# An antibody Fv against ribosomal protein L30

The starting design was an antibody Fv set against the 50S ribosomal protein L30 of Candidatus Rokubacteria bacterium.

Target sequence: MPSAASSGCKGRTTRDGSRPRVTGRRPPVAKSLKITLVKSIIGMSPTQEATVKALGLRHIRQTVEHDDTPTIRGMIATVPFCLQVETAK

Starting design: VH: QVQLVQSGAEVKKPGASVKVSCKASGYAFELNNLHWVRQAPGQGLEWMGWIYALRDKTNYAQKVQGRVTMTADTSTSTAYMDLRSLRSDDTAVYYCARMFFIEELNVWGQGTTVTVSS VL: DIVMTQTPLSLSVTPGQPASISCKSSQSLLDDDGINYLYWYLQKPGQPPQLLIYEASNRASGVPDRFSGSGSGTDFTLKISRVEAEDVGIYYCMQSYDKNFTFGQGTKVEIK

Here is the predicted structure of the unmutated complex.
């Protein structure tokens, strides 16, 4: 269907074949953080609960991995007593 | 590997101060709490407090509140415990530690012996 | 602060025999998610403490299965099914339920 949109001349129609490299996408992160929830979110303030959920954490001992960015560091700093953080390789 | 390496032994007189250092490596030092625990000769473990370096946030045990200051230098990944107005019952081995349930991250420093004697 | 009381404070055991250490807290350590924030550490002679049991009943990596933890709320037990010579040292329970961590007094385990 030719109405691809805005100006489909940009090779977006098939996009480059890089789609299969979902996990290797650019720009690659310089490093990652492995963040583990070590204290229950039950009874947290609404702000703290929202932060834990935004990190992708729901259960004690669940671990998630995020890019090491100022935003993620700020979220960690909101609830540091509930988290255990390690640099991923 | 995660390591915590502490400064050397100290001998002090009553009324003086001591500052013990703890250099961390192998993990995100500024993003985790670091605890200080001491152990008097022949006695049990006594938790002294923790520091969260990124925000310079601390929490001190009641028994040492007012005499202890915990600080950190994130550029060198080094924590410090400063204990003032020393008394003879402050004689102990002082440990820095990561005290979490993830065992590969549960790491203690080698300990720093502080002796307070006249 | 949550007071942690261990009994006995000293235990002399014949090799191969079982040992049992009790830890009682002044407040419940059980969270709404059913997790007990109770930990057991062993301090062998001349060494810093090492983690044995986390969350009351889970063995840390590398800990032999002769060590087991049980209990909930305020009453917890560490059992060693058959004491061996390398088990000598001081055992501590510790709570992380409160933001101020506290340890039990320690139980010294010796071989007689």
């Amino acid at each position: 269907m030719p109405s691809a949109a805005s100006s489909g001349c940009k090779g977006r129609t098939t996009r480059d074949g890089s789609r299969p490299r979902v996990t290797g996408r650019r720009p690659p992160v310089a490093k990652s953080l492995k963040i583990t929830l070590v204290k229950s979110i039950i009874g947290m303030s609404p702000t703290q609960e929202a932060t834990v959920k935004a990190l992708g954490l729901r259960h004690i001992r669940q671990t998630v991995e995020h890019d090491d960015t100022p935003t993620i560091r700020g979220m960690i700093a909101t609830v540091p007593f509930c988290l255990q953080v390690e640099t991923a390789k | 590997q995660v390591q915590l390496v502490q400064s050397g032994a100290e001998v002090k007189k009553p009324g003086a101060s001591v500052k013990v250092s703890c250099k961390a490596s192998g993990y995100a030092f500024e993003l985790n709490n670091l605890h200080w625990v001491r152990q008097a000769p022949g006695q049990g473990l006594e938790w002294m407090g923790w520091i969260y370096a990124l925000r310079d946030k601390t929490n001190y045990a009641q028994k040492v509140q007012g005499r202890v200051t915990m600080t950190a230098d994130t550029s060198t990944s080094t924590a410090y415990m400063d204990l003032r107005s020393l008394r003879s019952d402050d004689t102990a081995v002082y440990y820095c530690a990561r005290m979490f349930f993830i065992e590969e991250l549960n790491v203690w420093g080698q300990g720093t012996t502080v002796t307070v004697s006249s | 602060d949550i007071v942690m009381t261990q009994t006995p404070l000293s235990l002399s055991v014949t090799p191969g025999q079982p040992a049992s250490i009790s830890c009682k807290s002044s407040q419940s350590l059980l969270d709404d998610d059913g997790i007990n924030y109770l930990y057991w550490y062993l301090q062998k002679p001349g060494q810093p403490p090492q983690l044995l049991i986390y969350e009351a009943s889970n063995r840390a990596s590398g800990v032999p299965d002769r060590f087991s933890g049980s209990g909930s709320g305020t009453d917890f037990t560490l059992k060693i099914s058959r004491v061996e010579a390398e088990d000598v040292g001081i055992y501590y329970c510790m709570q992380s339920y409160d933001k101020n961590f506290t340890f039990g007094q320690g139980t010294k385990v010796e071989i007689k």

Residues are numbered sequentially along each chain, not by an antibody scheme. Every structure and outcome here reflects a computed view of the interface, and none was measured in a laboratory.

The heavy chain covered a target helix and neighbouring strands. Its Leu31 lay among target Leu33, Arg73, Ile76 and Val85, and its Asn32 hydrogen-bonded to the Val85 backbone. Heavy-chain Glu30 and Arg98 formed salt bridges with target Arg73 and Glu86, respectively. The light chain met target Arg61 and the loop bearing Lys39, Ser40 and Ile42. Each mutant was built on, and compared with, the best design so far, called the reference.

## Heavy-chain Tyr52 to Phe

Changing heavy-chain Tyr52 to Phe in CDR-H2 gave a better predicted binder, which became the reference. The ring kept target Ala77 and Pro80 and added Ile76, suggesting that this nonpolar patch suited a ring without a hydroxyl. Contacts also shifted elsewhere, including a new backbone hydrogen bond between heavy-chain Ile102 and target Gln84.

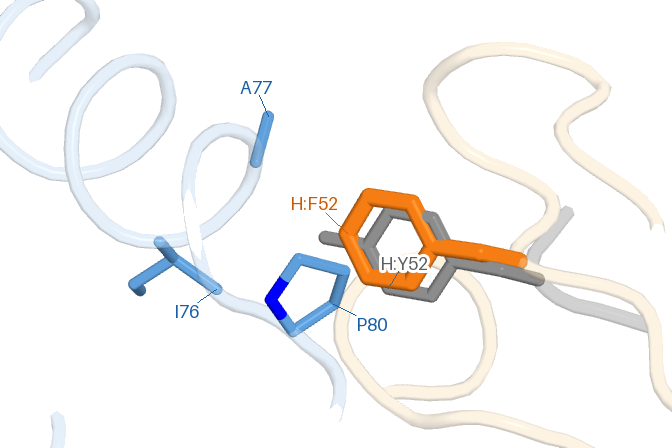
Heavy-chain Tyr52 (gray) to Phe (orange), with target Ile76, Ala77 and Pro80 in blue. Dashes in these pictures mark polar contacts in a single prediction; the text goes by what most predictions agree on, which may be fewer bonds.

## Light-chain Tyr37 to Asn

With light-chain Tyr37 changed to Asn in CDR-L1, computed binding stayed about level, and the reference was kept. Tyrosine had rested against target Lys39 and hydrogen-bonded to the Ser40 backbone. Asparagine only grazed Lys39, so those contacts apparently counted for little.

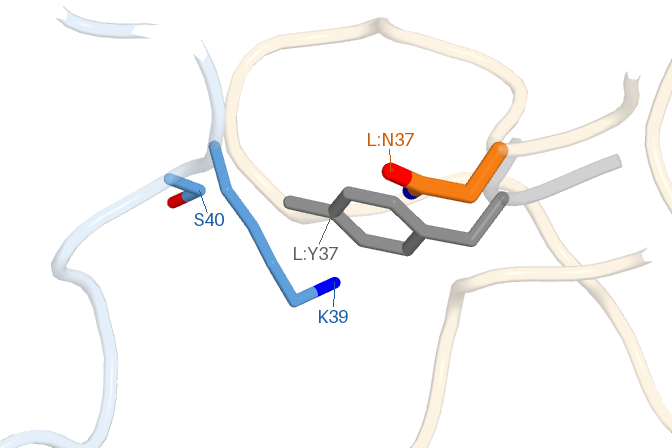
Light-chain Tyr37 to Asn, with target Lys39 and Ser40.

## Light-chain Tyr37 to His

Light-chain Tyr37 to His left predicted affinity essentially unchanged and was not adopted. Histidine retained the contact with target Lys39, but this position and light-chain Asp33 both lost their hydrogen bonds to target Ser40, which again seemed dispensable.

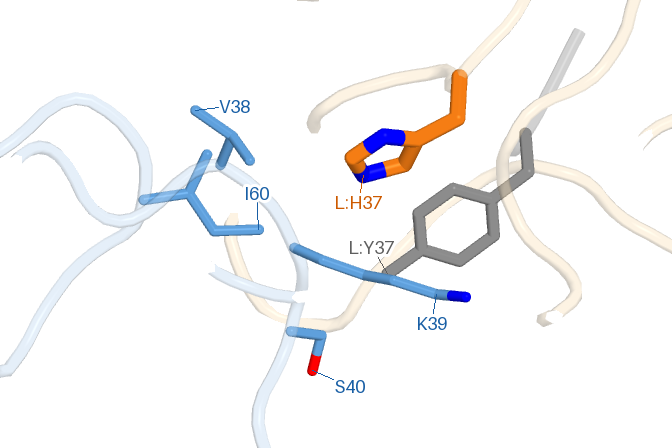
Light-chain Tyr37 to His, with target Val38, Lys39, Ser40 and Ile60.

## Light-chain Ser96 to Ala

The light-chain Ser96 to Ala mutant was about equal by the score, so serine stayed. Either residue at this CDR-L3 position only brushed target Lys39, leaving little contact to gain or lose.

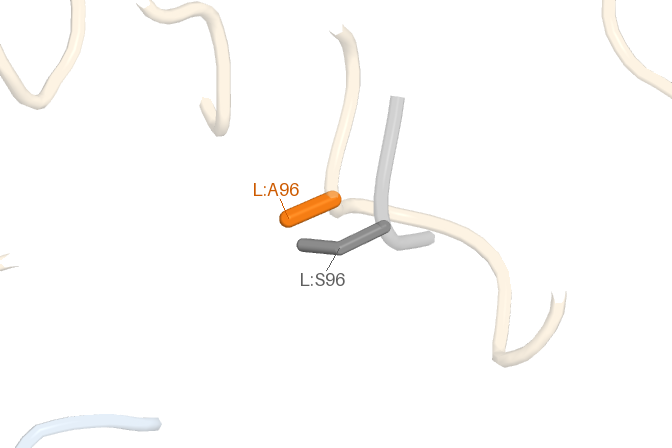
Light-chain Ser96 to Ala, with no target residue near enough to draw.

## Light-chain Glu55 to Arg

Changing light-chain Glu55 to Arg in CDR-L2 made little difference to computed binding, and the reference stood. A salt bridge with target Arg61 became a contact between like charges, and heavy-chain Ile102 lost its hydrogen bond to target Gln84. The contacts did not explain why this was tolerated.

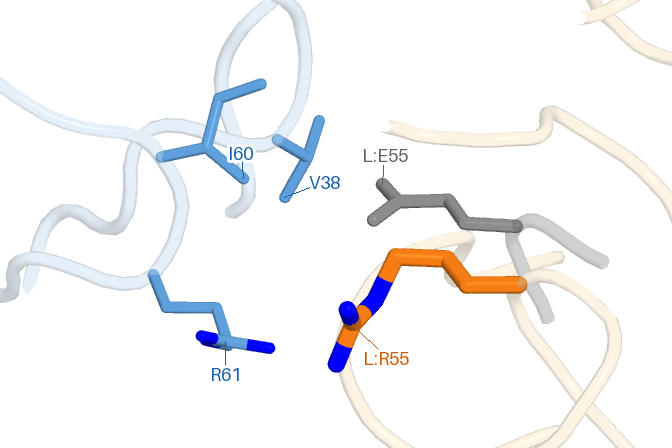
Light-chain Glu55 to Arg, with target Val38, Ile60 and Arg61.

## Heavy-chain Glu30 to Trp

Heavy-chain Glu30 to Trp, in CDR-H1, produced a far poorer predicted binder and was discarded. Glutamate had paired with target Arg73, whereas the mutant could not be placed reliably on the target. Lost charge, added bulk or both may have been responsible.

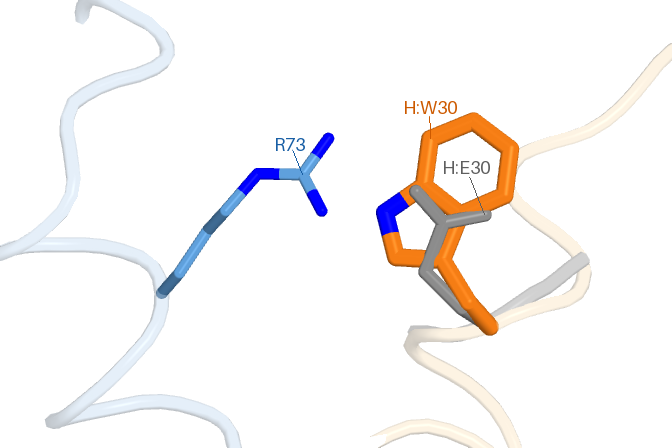
Heavy-chain Glu30 to Trp, laid onto the reference pose beside target Arg73.

## Heavy-chain Leu31 to Thr

When heavy-chain Leu31 was changed to Thr, predicted affinity decreased sharply, so leucine was retained. It had nestled against target Leu33, Arg73 and Val85, and without it no dependable binding arrangement emerged. Threonine was probably too short and polar for this largely hydrophobic site.

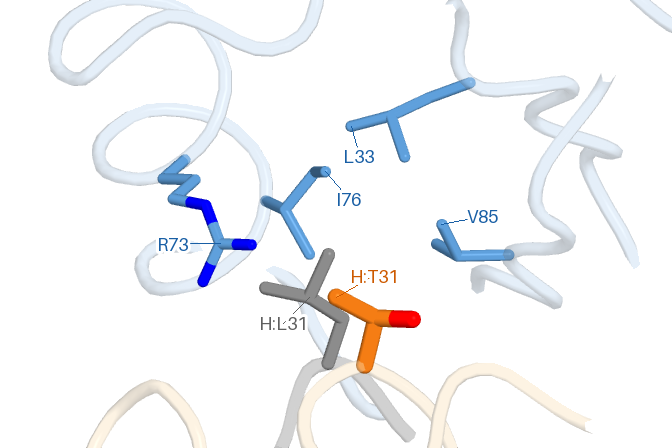
Heavy-chain Leu31 to Thr, overlaid on the reference pose with target Leu33, Arg73, Ile76 and Val85.

## Heavy-chain Asn32 to Phe

The heavy-chain Asn32 to Phe mutant was predicted to bind much worse and was dropped. Asparagine had touched target Val85 and hydrogen-bonded to its backbone, while the mutant's placement was uncertain. A phenyl ring cannot make that bond and may also have crowded the strand.

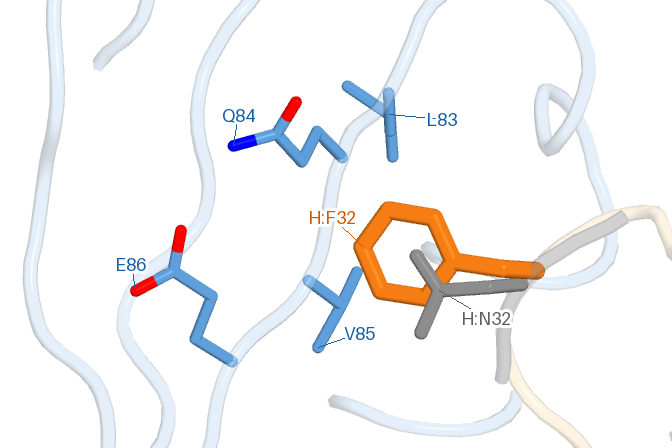
Heavy-chain Asn32 to Phe, laid onto the reference pose with target Leu83, Gln84, Val85 and Glu86.

## Heavy-chain Lys57 to Ile and light-chain Lys99 to Gln

With heavy-chain Lys57 changed to Ile and light-chain Lys99 to Gln, computed binding went up, and both were carried forward. Position 57 only skimmed target Ala77 before and after. Position 99 went from no consistent contact to a faint one with target Phe81. Shedding positive charge may have helped against this basic target, but the contacts explained little and neither change was tested alone.

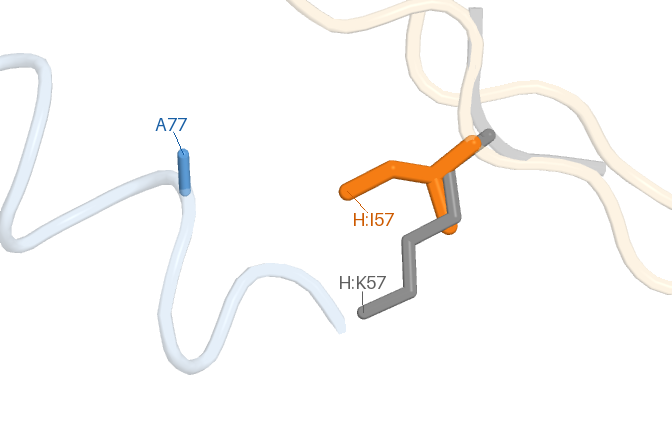
Heavy-chain Lys57 to Ile, with target Ala77.

## Heavy-chain Leu31 to Val, Arg55 to Ile and Ile57 to Trp

Combining heavy-chain Leu31 to Val, Arg55 to Ile and Ile57 to Trp was inferior by the score, and none was kept. The Fv shifted on the target, and Val31 held target Arg73 and Val85 but lost Leu33. Positions 55 and 57 left target Ala77: Ile55 met target Arg19, Pro20 and Val22, while Trp57 met target Thr13, Arg19 and Pro80. These new contacts brought no net benefit, though the loss could not be assigned to one change.

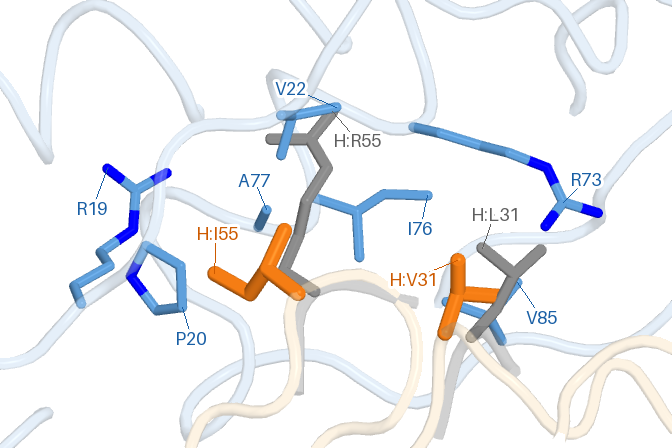
Heavy-chain Leu31 to Val and Arg55 to Ile, with the reference laid onto the new pose near target Arg19, Pro20, Val22, Arg73, Ala77 and Val85.

## Heavy-chain Phe52 to Val

Heavy-chain Phe52 to Val decreased predicted affinity and was set aside. Of target Ile76, Ala77 and Pro80, valine reached only the last. Heavy-chain Trp50 and Leu54 picked up target Phe81 and Ala77, respectively, but apparently could not make up for the missing ring.

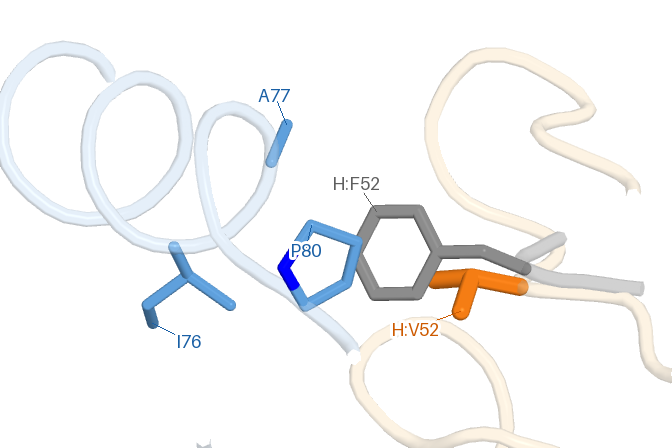
Heavy-chain Phe52 to Val, with target Ile76, Ala77 and Pro80.

## Heavy-chain Leu31 to Gln

After heavy-chain Leu31 was changed to Gln, computed binding went down steeply, and the reference remained. Leucine's fit against target Leu33, Arg73 and Val85 gave way to a complex too uncertain to interpret. Glutamine has ample length, so this result and the threonine mutant together pointed to a need for nonpolar character.

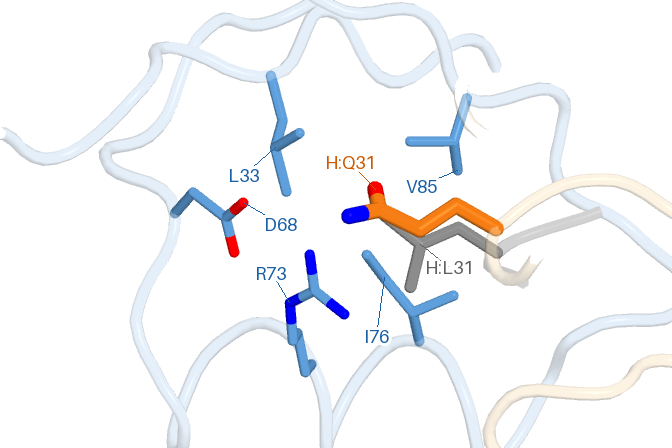
Heavy-chain Leu31 to Gln, overlaid on the reference pose with target Leu33, Asp68, Arg73, Ile76 and Val85.

## Heavy-chain Glu30 to Tyr

Heavy-chain Glu30 to Tyr made a poorer predicted binder and was not retained. Tyrosine lay against target Arg73 and hydrogen-bonded to it, but the salt bridge was gone. As with tryptophan, a neutral aromatic seemed an inadequate substitute for the negative charge.

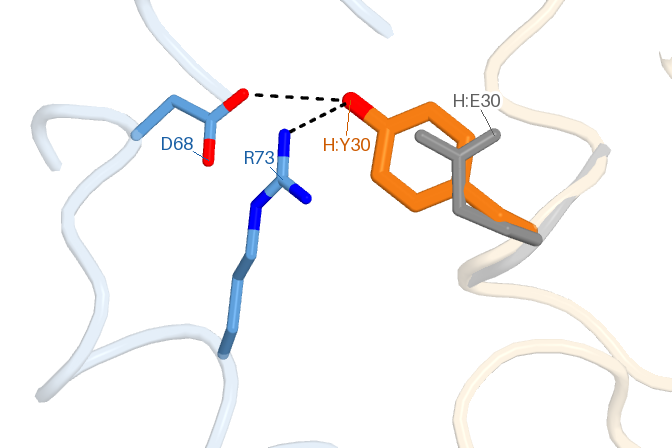
Heavy-chain Glu30 to Tyr, with target Asp68 and Arg73.

## Heavy-chain Phe52 to Tyr

Returning heavy-chain Phe52 to Tyr was inferior by the score, so phenylalanine stayed. The ring kept target Ala77 and Pro80 but lost Ile76, and heavy-chain Leu54 lost target Arg73. This mirrored the first mutant and reinforced the inference that the hydroxyl fitted poorly.

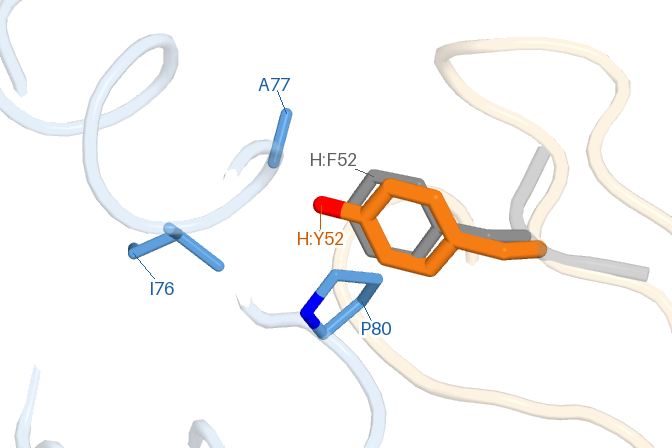
Heavy-chain Phe52 to Tyr, with target Ile76, Ala77 and Pro80.

## Heavy-chain Asn33 to Leu

Changing heavy-chain Asn33 to Leu in CDR-H1 increased predicted affinity greatly and set a new reference. Asparagine had scarcely reached target Pro80 and Phe81, whereas leucine settled against both. Covering this hydrophobic surface probably outweighed the light-chain contacts lost with target Ser40 and Ile60.

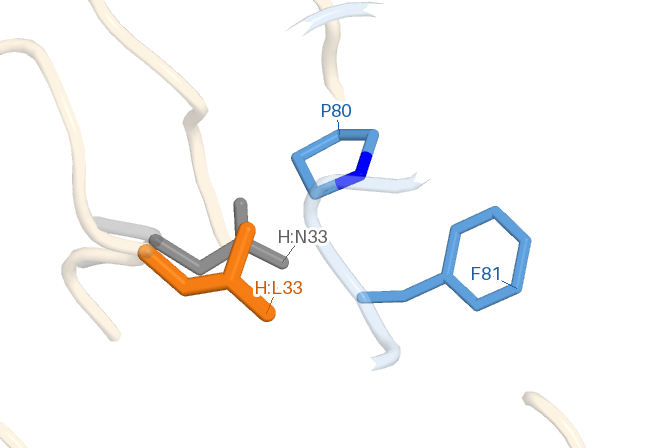
Heavy-chain Asn33 to Leu, with target Pro80 and Phe81.

## Heavy-chain Phe52 to Val, Phe100 to Gly and Leu105 to Arg

The mutant carrying heavy-chain Phe52 to Val, Phe100 to Gly and Leu105 to Arg was predicted to bind worse and was rejected. Val52 again lost target Ile76 and Ala77. In CDR-H3, Gly100 gave up most of the contact with target Gln84, and Arg105 lost leucine's marginal contact with target Glu86. Valine had been unfavorable alone and plausibly contributed here.

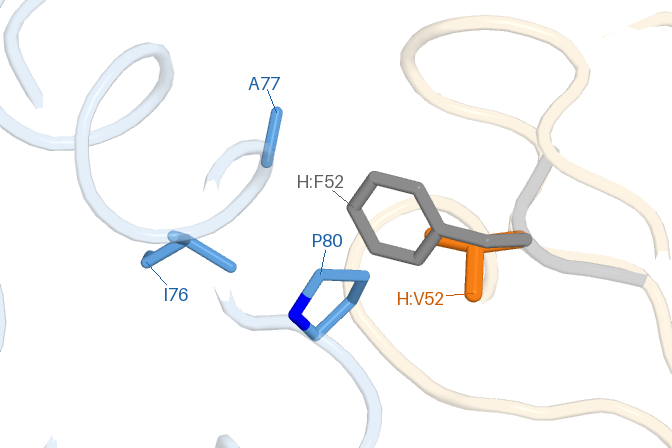
Heavy-chain Phe52 to Val, beside target Ile76, Ala77 and Pro80.

## Heavy-chain Ala28 to Pro, Phe100 to Gly and Leu105 to Tyr

Together, heavy-chain Ala28 to Pro, Phe100 to Gly and Leu105 to Tyr were superior by the score, and all entered the reference. Alanine had only grazed target Val85 and Thr87, while proline fitted against target Leu33, Val85, Glu86 and Thr87. Gly100 largely released target Gln84, but Tyr105 covered both that residue and Glu86, which leucine had hardly reached. Light-chain Gln99 also closed on target Phe81. Broader strand coverage may explain the gain, although no change was isolated.

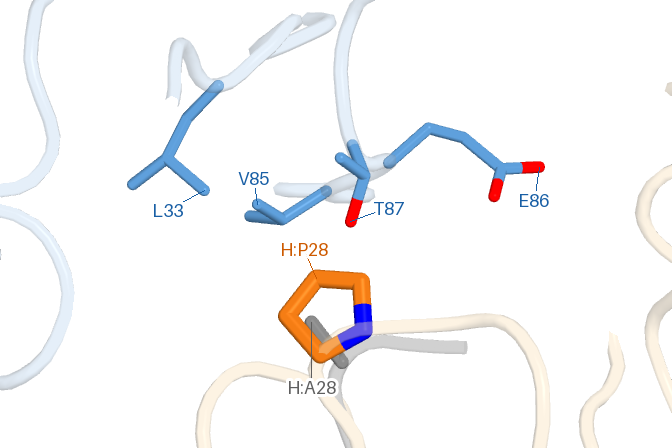
Heavy-chain Ala28 to Pro, with target Leu33, Val85, Glu86 and Thr87.

## Heavy-chain Asn32 to Ser, light-chain Asn58 to Tyr and Gln99 to His

With heavy-chain Asn32 changed to Ser, light-chain Asn58 to Tyr and light-chain Gln99 to His, computed binding went down, and the reference held. Ser32 preserved the hydrogen bond to the target Val85 backbone but lost asparagine's packing there. Tyr58 firmed up a faint contact with target Arg61, and His99 stayed against target Phe81. The looser fit at Val85 was a possible cause, inseparable from the other changes.

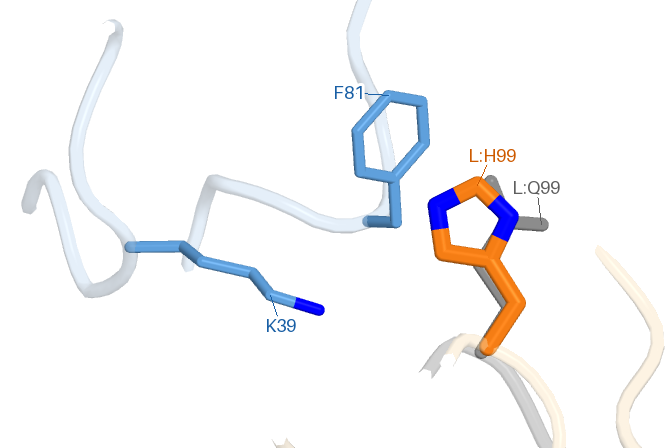
Light-chain Gln99 to His, with target Lys39 and Phe81.

## The final design and what the predictions favor

The best design was the mutant that introduced heavy-chain Pro28, Gly100 and Tyr105, having inherited heavy-chain Leu33, Phe52 and Ile57 and light-chain Gln99. It was a far better predicted binder than the start, with a confidently modelled interface.

Final design: VH: QVQLVQSGAEVKKPGASVKVSCKASGYPFELNLLHWVRQAPGQGLEWMGWIFALRDITNYAQKVQGRVTMTADTSTSTAYMDLRSLRSDDTAVYYCARMGFIEEYNVWGQGTTVTVSS VL: DIVMTQTPLSLSVTPGQPASISCKSSQSLLDDDGINYLYWYLQKPGQPPQLLIYEASNRASGVPDRFSGSGSGTDFTLKISRVEAEDVGIYYCMQSYDQNFTFGQGTKVEIK

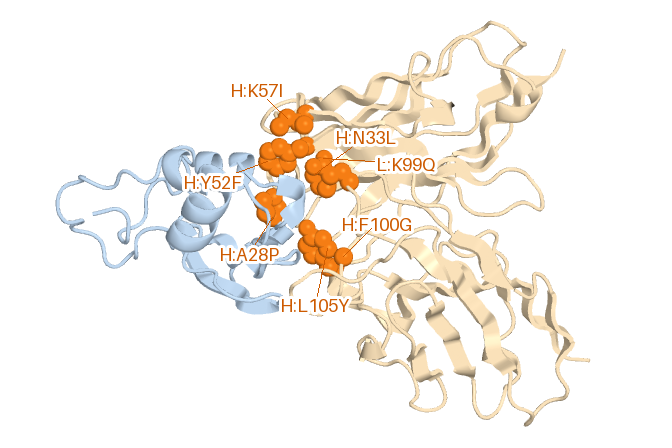
The final complex, with the target pale blue, the binder pale orange and side chains that differ from the start as orange spheres.

The predictions favor an interface carried by CDR-H1 and CDR-H2. On the heavy chain, that means an acidic residue at 30 for target Arg73, leucine at 31 for target Leu33 and Val85, and asparagine at 32 for the Val85 backbone. The target's nonpolar patch of Ile76, Ala77, Pro80 and Phe81 was best served by heavy-chain Leu33 and Phe52. Heavy-chain Pro28, Gly100 and Tyr105 are supported only as a group, as are the two lysine replacements.

Light-chain positions 37, 55 and 96 tolerated the changes tried but offered no gain. On the heavy chain, the predictions argue against aromatics at 30, polar residues at 31, a bulky ring at 32, and either a hydroxyl-bearing ring or a small side chain at 52.